User: Here is the target, a bacterial sigma-54 dependent DNA-binding response regulator, possibly just one domain of it: MFQRKILIIDDEDVICKACKMVLNEQEFSCDHCLSGVEGLERVMNGSYDMLLLDMKLKDMDGMEILERVKKEKPDLYVIVITGYSTLANTVKAMKLGANDYLSKPFADHELIKAVKDLLNNDLLNKDQ

And here is the starting design, an 87-residue minibinder: SKLLERLIEIIKNILERAAELGGDEELLKDFLEEVVKALEAGDYKKALKIIEKYLEKAMKSPNSIVVVTAVVDVKEQVKKFIKLLKQ

Structure prediction before any mutation:
Amino acid sequence: MFQRKILIIDDEDVICKACKMVLNEQEFSCDHCLSGVEGLERVMNGSYDMLLLDMKLKDMDGMEILERVKKEKPDLYVIVITGYSTLANTVKAMKLGANDYLSKPFADHELIKAVKDLLNNDLLNKDQ
Amino acid sequence: SKLLERLIEIIKNILERAAELGGDEELLKDFLEEVVKALEAGDYKKALKIIEKYLEKAMKSPNSIVVVTAVVDVKEQVKKFIKLLKQ
């Protein structure tokens, strides 16, 4: 049995729980961290296939986390989630290696599609 | 007050966007009515309690991410407003 593992970094507990419920229904394994420092440590030391990263964190700059994660784990998929979306912030995140970008609020199906588009393609690539 | 009117307008815009994205319109309308009533009465403790009540309802609603996110955004705006009043 193969189950993809996702880490969510967002300091709002209820948003993490809502996202986990939606993704668990899609058969993904989800953990969450409420701080950037803890989240960075867990993603660097863990075996996750994907990171869902809120850019607005109280303890760290989300762009710094994105940059460090993609430098150390370039194959890890990162979806950036934020409540403030500007063209400049979106371009910056994509230049740092973000694989997709979702502006809050987003519908359940938008999260599911973004996750499945990346992880299903990765599964096919690993078989090759 | 002018600050309160701005807060209420911001809250309305947040919840209208959530409805446009498929959030539960009746839940969002009920939330707006209850939270604005508390804010207009100056009862900020009650406004925060209403927000917590609707976070629980939002978790159980269809398209829950949209509704939860909207209620969280309202919470942050109300907290900002309360801090401005204390300055």

What does the site look like?

Advisor: On the target, a helical stretch supplies Val14, Ile15, Lys17, Ala18, Cys19 and Val22, with Glu12 in a loop just before it. Alongside runs a loop from Lys104 to Ala107, leading into a helix that carries Asp108 and Leu111. The binder lays its fourth helix across this surface, with further contacts from its first and third helices. All structures and outcomes here are computational predictions, not experimental measurements.

User: What does M59L do, in the binder's third helix?

Advisor: It ranks better than the starting design and becomes the current lead. Leu59 rests against the target's Lys17 and Ala18, just as Met59 does, so the contacts alone do not explain the gain. Leucine may offer a similar hydrophobic surface with less flexibility to lose.

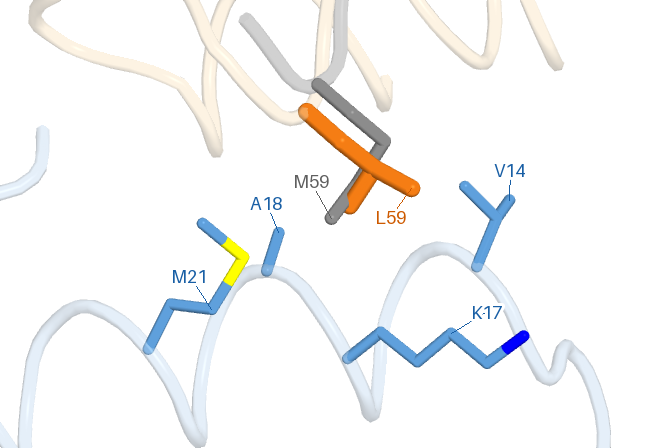
M59L near target Val14, Lys17, Ala18 and Met21, with the old side chain gray, the new one orange and target residues blue. These views use one predicted model apiece and draw its polar contacts as dashes; the discussion ignores those that don't recur across predictions.

User: How does I65E fare, in the fourth helix?

Advisor: The calculation strongly disfavors it. The binder's Ile65 nestles among the target's Ala18, Cys19, Val22, Phe106, Asp108 and Leu111, and its backbone hydrogen-bonds to Asp108. With glutamate, the binder cannot be placed reliably. Burying a negative charge in a mostly hydrophobic pocket, beside an aspartate, is probably costly.

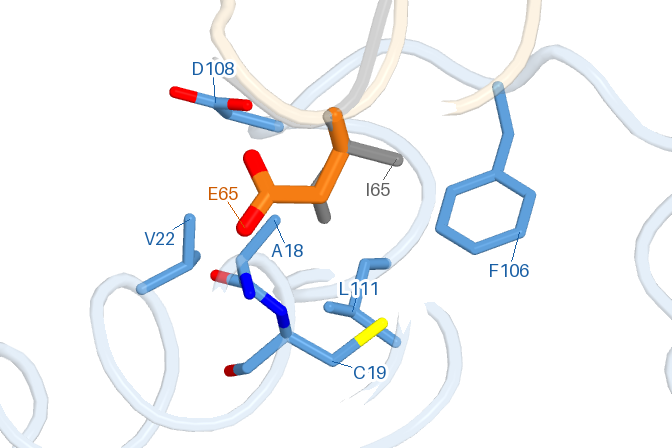
I65E with target Ala18, Cys19, Val22, Phe106, Asp108 and Leu111.

User: And V66H, one position along?

Advisor: This candidate ranks far worse than the current lead. The binder's Val66 lies against Ala107 of the target, whereas the histidine version has no dependable predicted arrangement. The helix seems to pass too close to the target's loop to admit a ring.

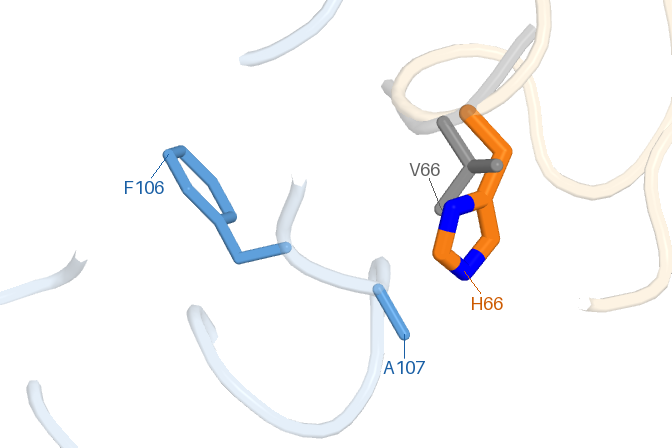
V66H beside target Phe106 and Ala107.

User: What happens with V68F?

Advisor: It also ranks far worse. Val68, on the binder's fourth helix, meets the target's Val14, Ile15 and Ala18. Phenylalanine keeps the hydrophobic character, yet the prediction settles on no trustworthy complex. Its ring is probably too large for the gap between the helices.

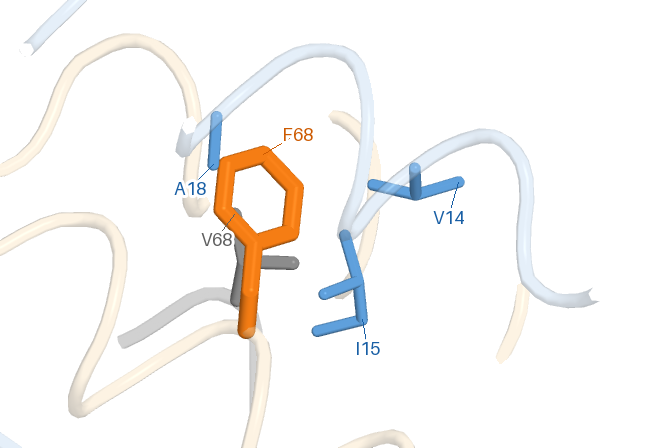
V68F facing target Val14, Ile15 and Ala18.

User: What about S64H, at the start of the fourth helix?

Advisor: It is disfavored by the calculation. In the current lead, the backbone of Ser64 hydrogen-bonds to the target's Asp108. With histidine, the binder's placement becomes uncertain. A backbone bond needs no particular side chain, so the ring may be upsetting how the end of the helix sits.

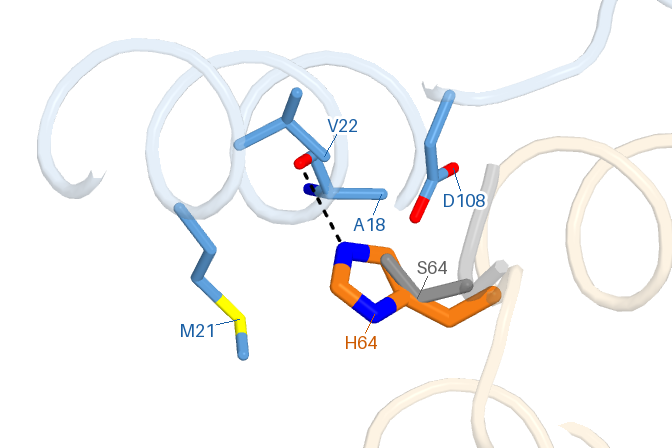
S64H near target Ala18, Met21, Val22 and Asp108.

User: How does L59H compare?

Advisor: It ranks far worse, so Leu59 stays. The binder's leucine covers the target's Lys17 and Ala18, while histidine yields no reliable model of the complex. Methionine and leucine are both nonpolar and aliphatic, which suggests that a rigid, polar ring suits this patch poorly.

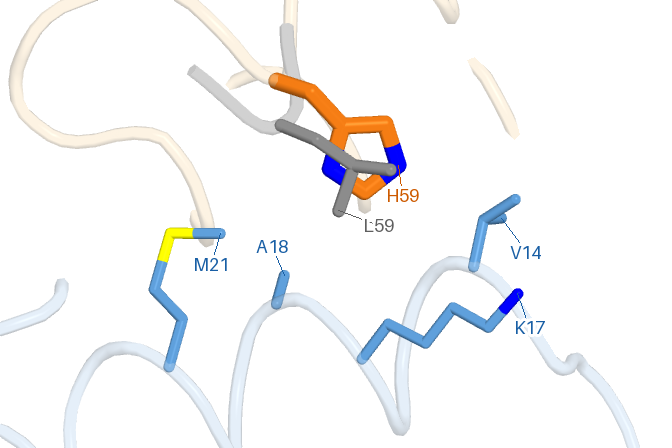
L59H near target Val14, Lys17, Ala18 and Met21.

User: What is the result for I65F?

Advisor: The calculation disfavors it heavily. The binder's Ile65 fills the pocket between the target's Ala18, Val22, Phe106 and Leu111, and with phenylalanine no convincing arrangement emerges. Being hydrophobic is apparently not enough: the pocket seems to suit a compact, branched side chain more than a broad, flat one.

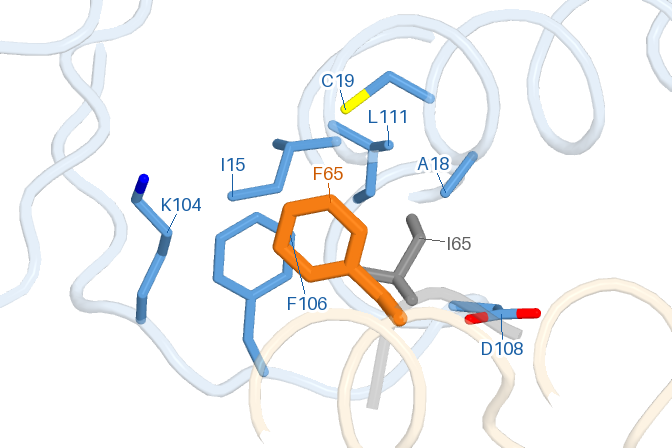
I65F among target Ile15, Ala18, Cys19, Phe106, Asp108 and Leu111.

User: And N63D, in the loop before the fourth helix?

Advisor: That ranks worse than the current lead. The binder's Asn63 touches the target's Ala107 and hydrogen-bonds to the backbone of Asp108. Asp63 keeps the bond, but gives up Ala107 and lies against Asp108, bringing two negative charges together. Since asparagine and aspartate have nearly the same shape, repulsion is the likely cause.

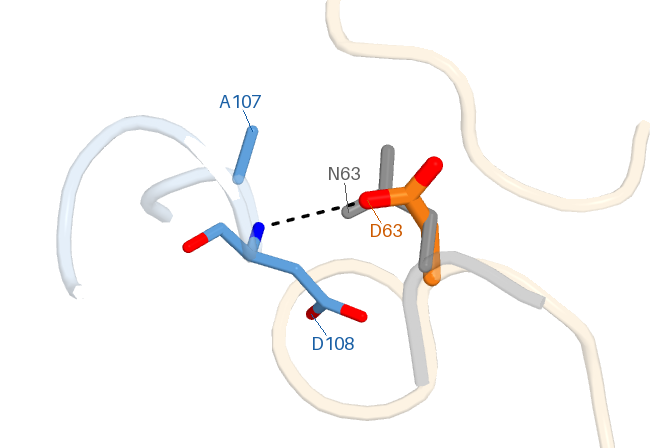
N63D beside target Ala107 and Asp108.

User: Where does I65K land?

Advisor: It ranks far worse. In place of the binder's extensive Ile65 contacts, there is no interface that can be modelled with confidence. Lysine could in principle pair with the target's Asp108, but its charge would have to be accommodated among Cys19, Val22, Phe106 and Leu111. The pocket appears inhospitable to either sign of charge.

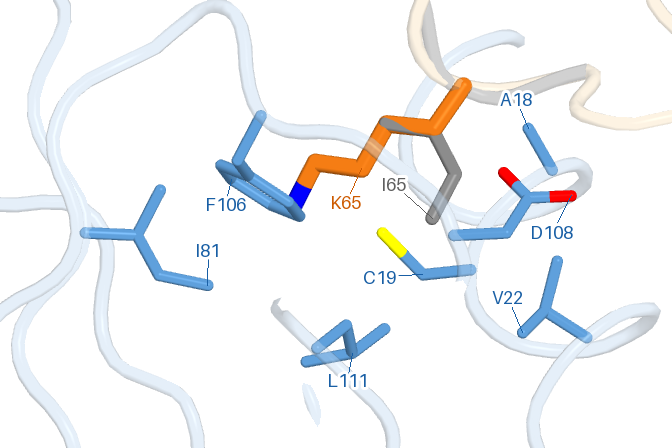
I65K laid onto the earlier design's pose, with target Ala18, Cys19, Val22, Phe106, Asp108 and Leu111.

User: What does V68M give?

Advisor: It is strongly disfavored, and the current lead keeps Val68. That valine's fit against the target's Val14, Ile15 and Ala18 gives way to an unresolved placement of the binder. Methionine is more flexible than phenylalanine but still longer than valine, so both results point to limited room.

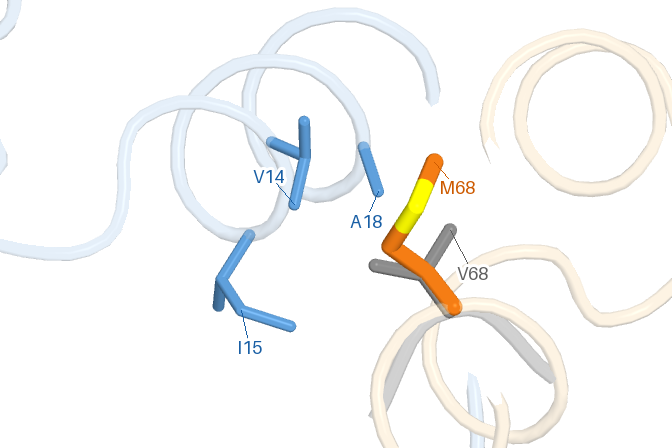
V68M facing target Val14, Ile15 and Ala18.

User: How about V66A?

Advisor: The calculation favors it, and it joins Leu59 in the current lead. Where Val66 leans on the target's Ala107, Ala66 forms a backbone-to-backbone hydrogen bond with Phe106. The binder's Leu21 also reaches the target's Phe106, and its Thr69 reaches Ile15. A smaller side chain probably lets the helix settle closer, which fits the poor result with histidine.

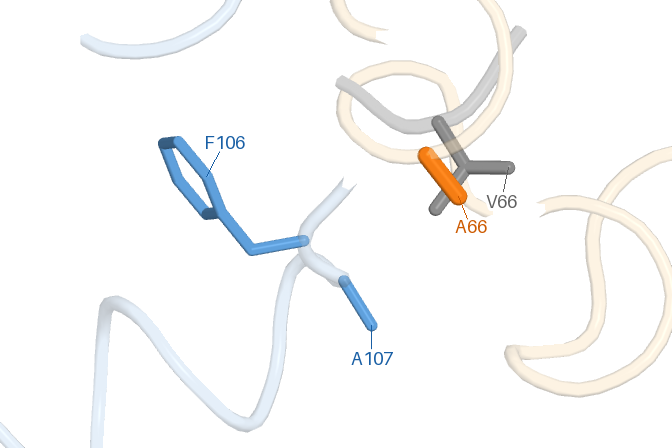
V66A beside target Phe106 and Ala107.

User: What is the effect of T69S, a turn further along the helix?

Advisor: This mutation ranks worse. The binder's Thr69 touches the target's Ile15, Lys104 and Pro105 and hydrogen-bonds to the backbone of Phe106. Ser69 retains only the Pro105 contact. Serine still has a hydroxyl, so threonine's methyl group probably both fills space and holds that hydroxyl in position.

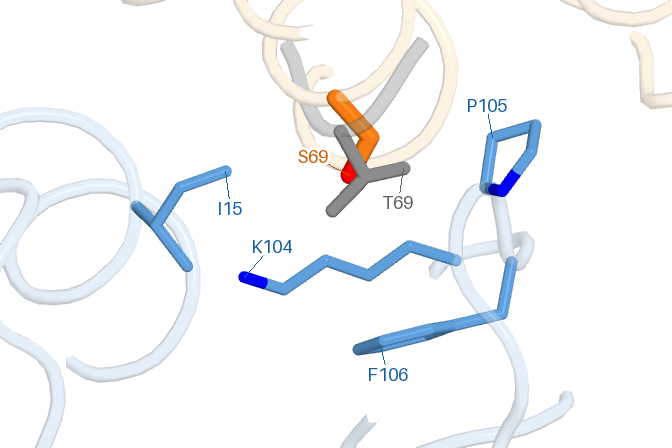
T69S with target Ile15, Lys104, Pro105 and Phe106.

User: And D73S, also in the fourth helix?

Advisor: It ranks far better and is carried into the current lead. The binder's Asp73 only grazes the target's Tyr84, and Ser73 only grazes Lys104 and Pro105, so the main changes lie elsewhere. In the binder's first helix, Ile10 gains contact with the target's Tyr84, Ile14 with Pro105, and Leu21 with Ala107. The binder's Glu76 also no longer sits near the like charge of the target's Glu12. A small, neutral residue may allow the whole binder to seat more snugly.

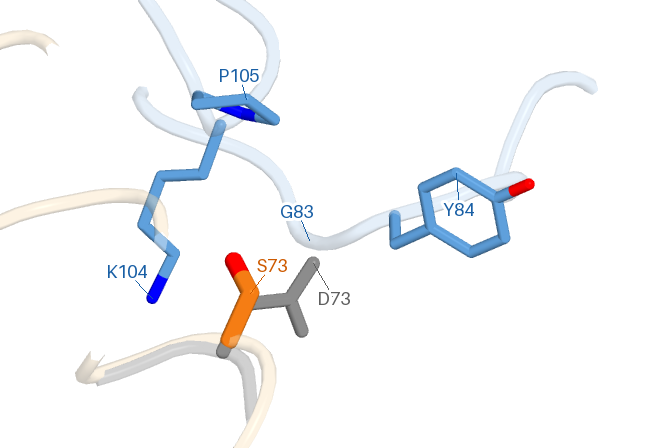
D73S near target Gly83, Tyr84, Lys104 and Pro105.

User: What follows from S73N?

Advisor: It is disfavored by the calculation, so Ser73 remains. Asn73 brushes the target's Gly83 and Lys104, much as serine brushes Lys104 and Pro105. However, the binder's Ile10 loses the target's Tyr84, and its Ile14 loses both Tyr84 and Pro105. Asparagine is neutral but about as large as aspartate, which suggests that size matters here, beyond any effect of charge.

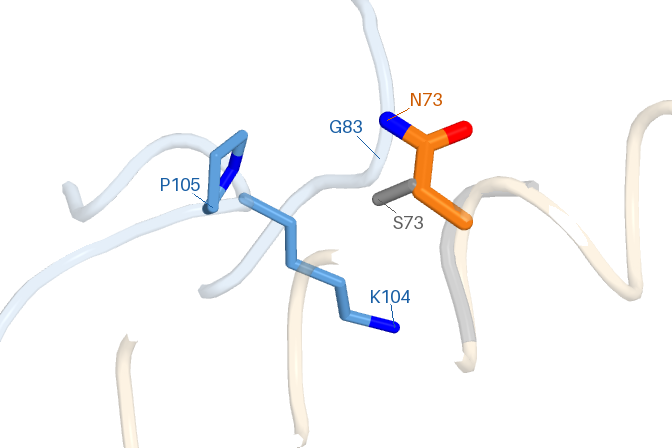
S73N near target Gly83, Lys104 and Pro105.

User: How does S64V do?

Advisor: It ranks better, giving a new current lead. By this stage the binder's Ser64 makes only glancing contact with the target's Ala18 and Asp108. Val64 sits firmly against Ala18 and has a backbone hydrogen bond to Asp108, although the binder's Glu76 loses contact with the target's Lys56. Valine plausibly adds hydrophobic surface while avoiding the bulk and polarity of histidine.

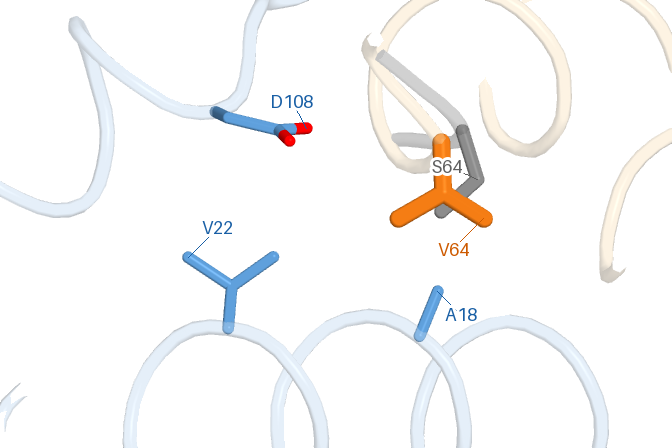
S64V with target Ala18, Val22 and Asp108.

User: And I65W?

Advisor: The calculation disfavors it by a wide margin, and Ile65 stays. The binder's Trp65 still touches the target's Ala18, Val22, Ala107, Asp108 and Leu111, but loses isoleucine's contacts with Cys19 and Phe106 and the backbone bond to Asp108. The binder's Leu59 comes away from the target's Lys17 and Ala18, Val64 leaves Ala18, and Glu76 approaches the like charge of the target's Asp54. The large ring seems to prop the interface open.

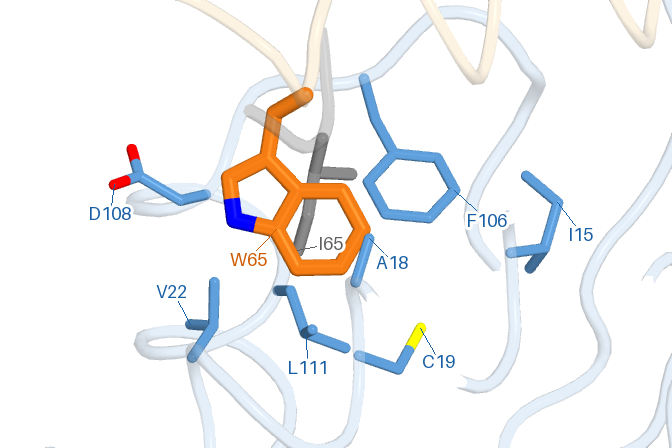
I65W among target Ala18, Cys19, Val22, Phe106, Asp108 and Leu111.

User: Which design comes out on top?

Advisor: The one carrying M59L+S64V+V66A+D73S, which ranks far better than the start and has a confidently predicted interface. Its sequence is: SKLLERLIEIIKNILERAAELGGDEELLKDFLEEVVKALEAGDYKKALKIIEKYLEKALKSPNVIAVVTAVVSVKEQVKKFIKLLKQ

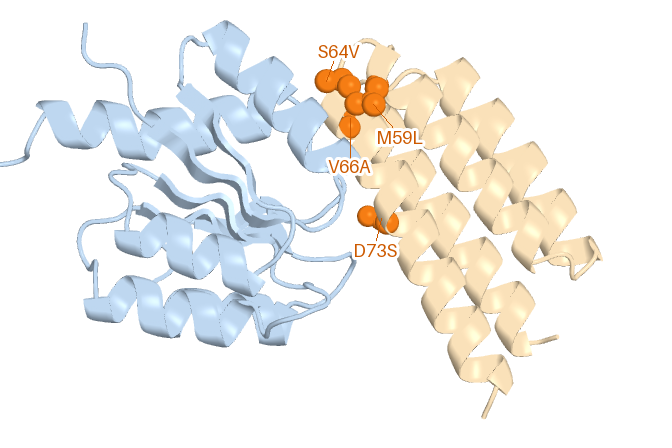
The whole final complex, with the target pale blue, the binder pale orange and the side chains that differ from the start as orange spheres.

User: What does this target want from a binder?

Advisor: The predictions favor a closely seated helix with compact side chains. At its heart, the binder's Ile65 fills the pocket lined by the target's Ala18, Cys19, Val22, Phe106 and Leu111. The binder's aliphatic Leu59, Val64 and Val68 cover the target helix around Ala18.

Along the target's loop, the calculation prefers small residues at binder positions 66 and 73, alanine and serine respectively. It also prefers threonine at 69 and neutral asparagine at 63, which hydrogen-bond to the backbones of the target's Phe106 and Asp108. In the final model, the binder's Ile10, Ile14, Arg17 and Leu21 extend the interface over the target's Tyr84 and Pro105 to Ala107. Its Lys75 and Glu76 form salt bridges with the target's Glu12 and Lys104. No candidate tests those outer positions directly.

On the binder, the predictions argue against charges or aromatic rings at 65, longer side chains at 68, and histidine at 59, 64 or 66. They also disfavor aspartate at 63, trimming Thr69 to serine, and aspartate or asparagine at 73.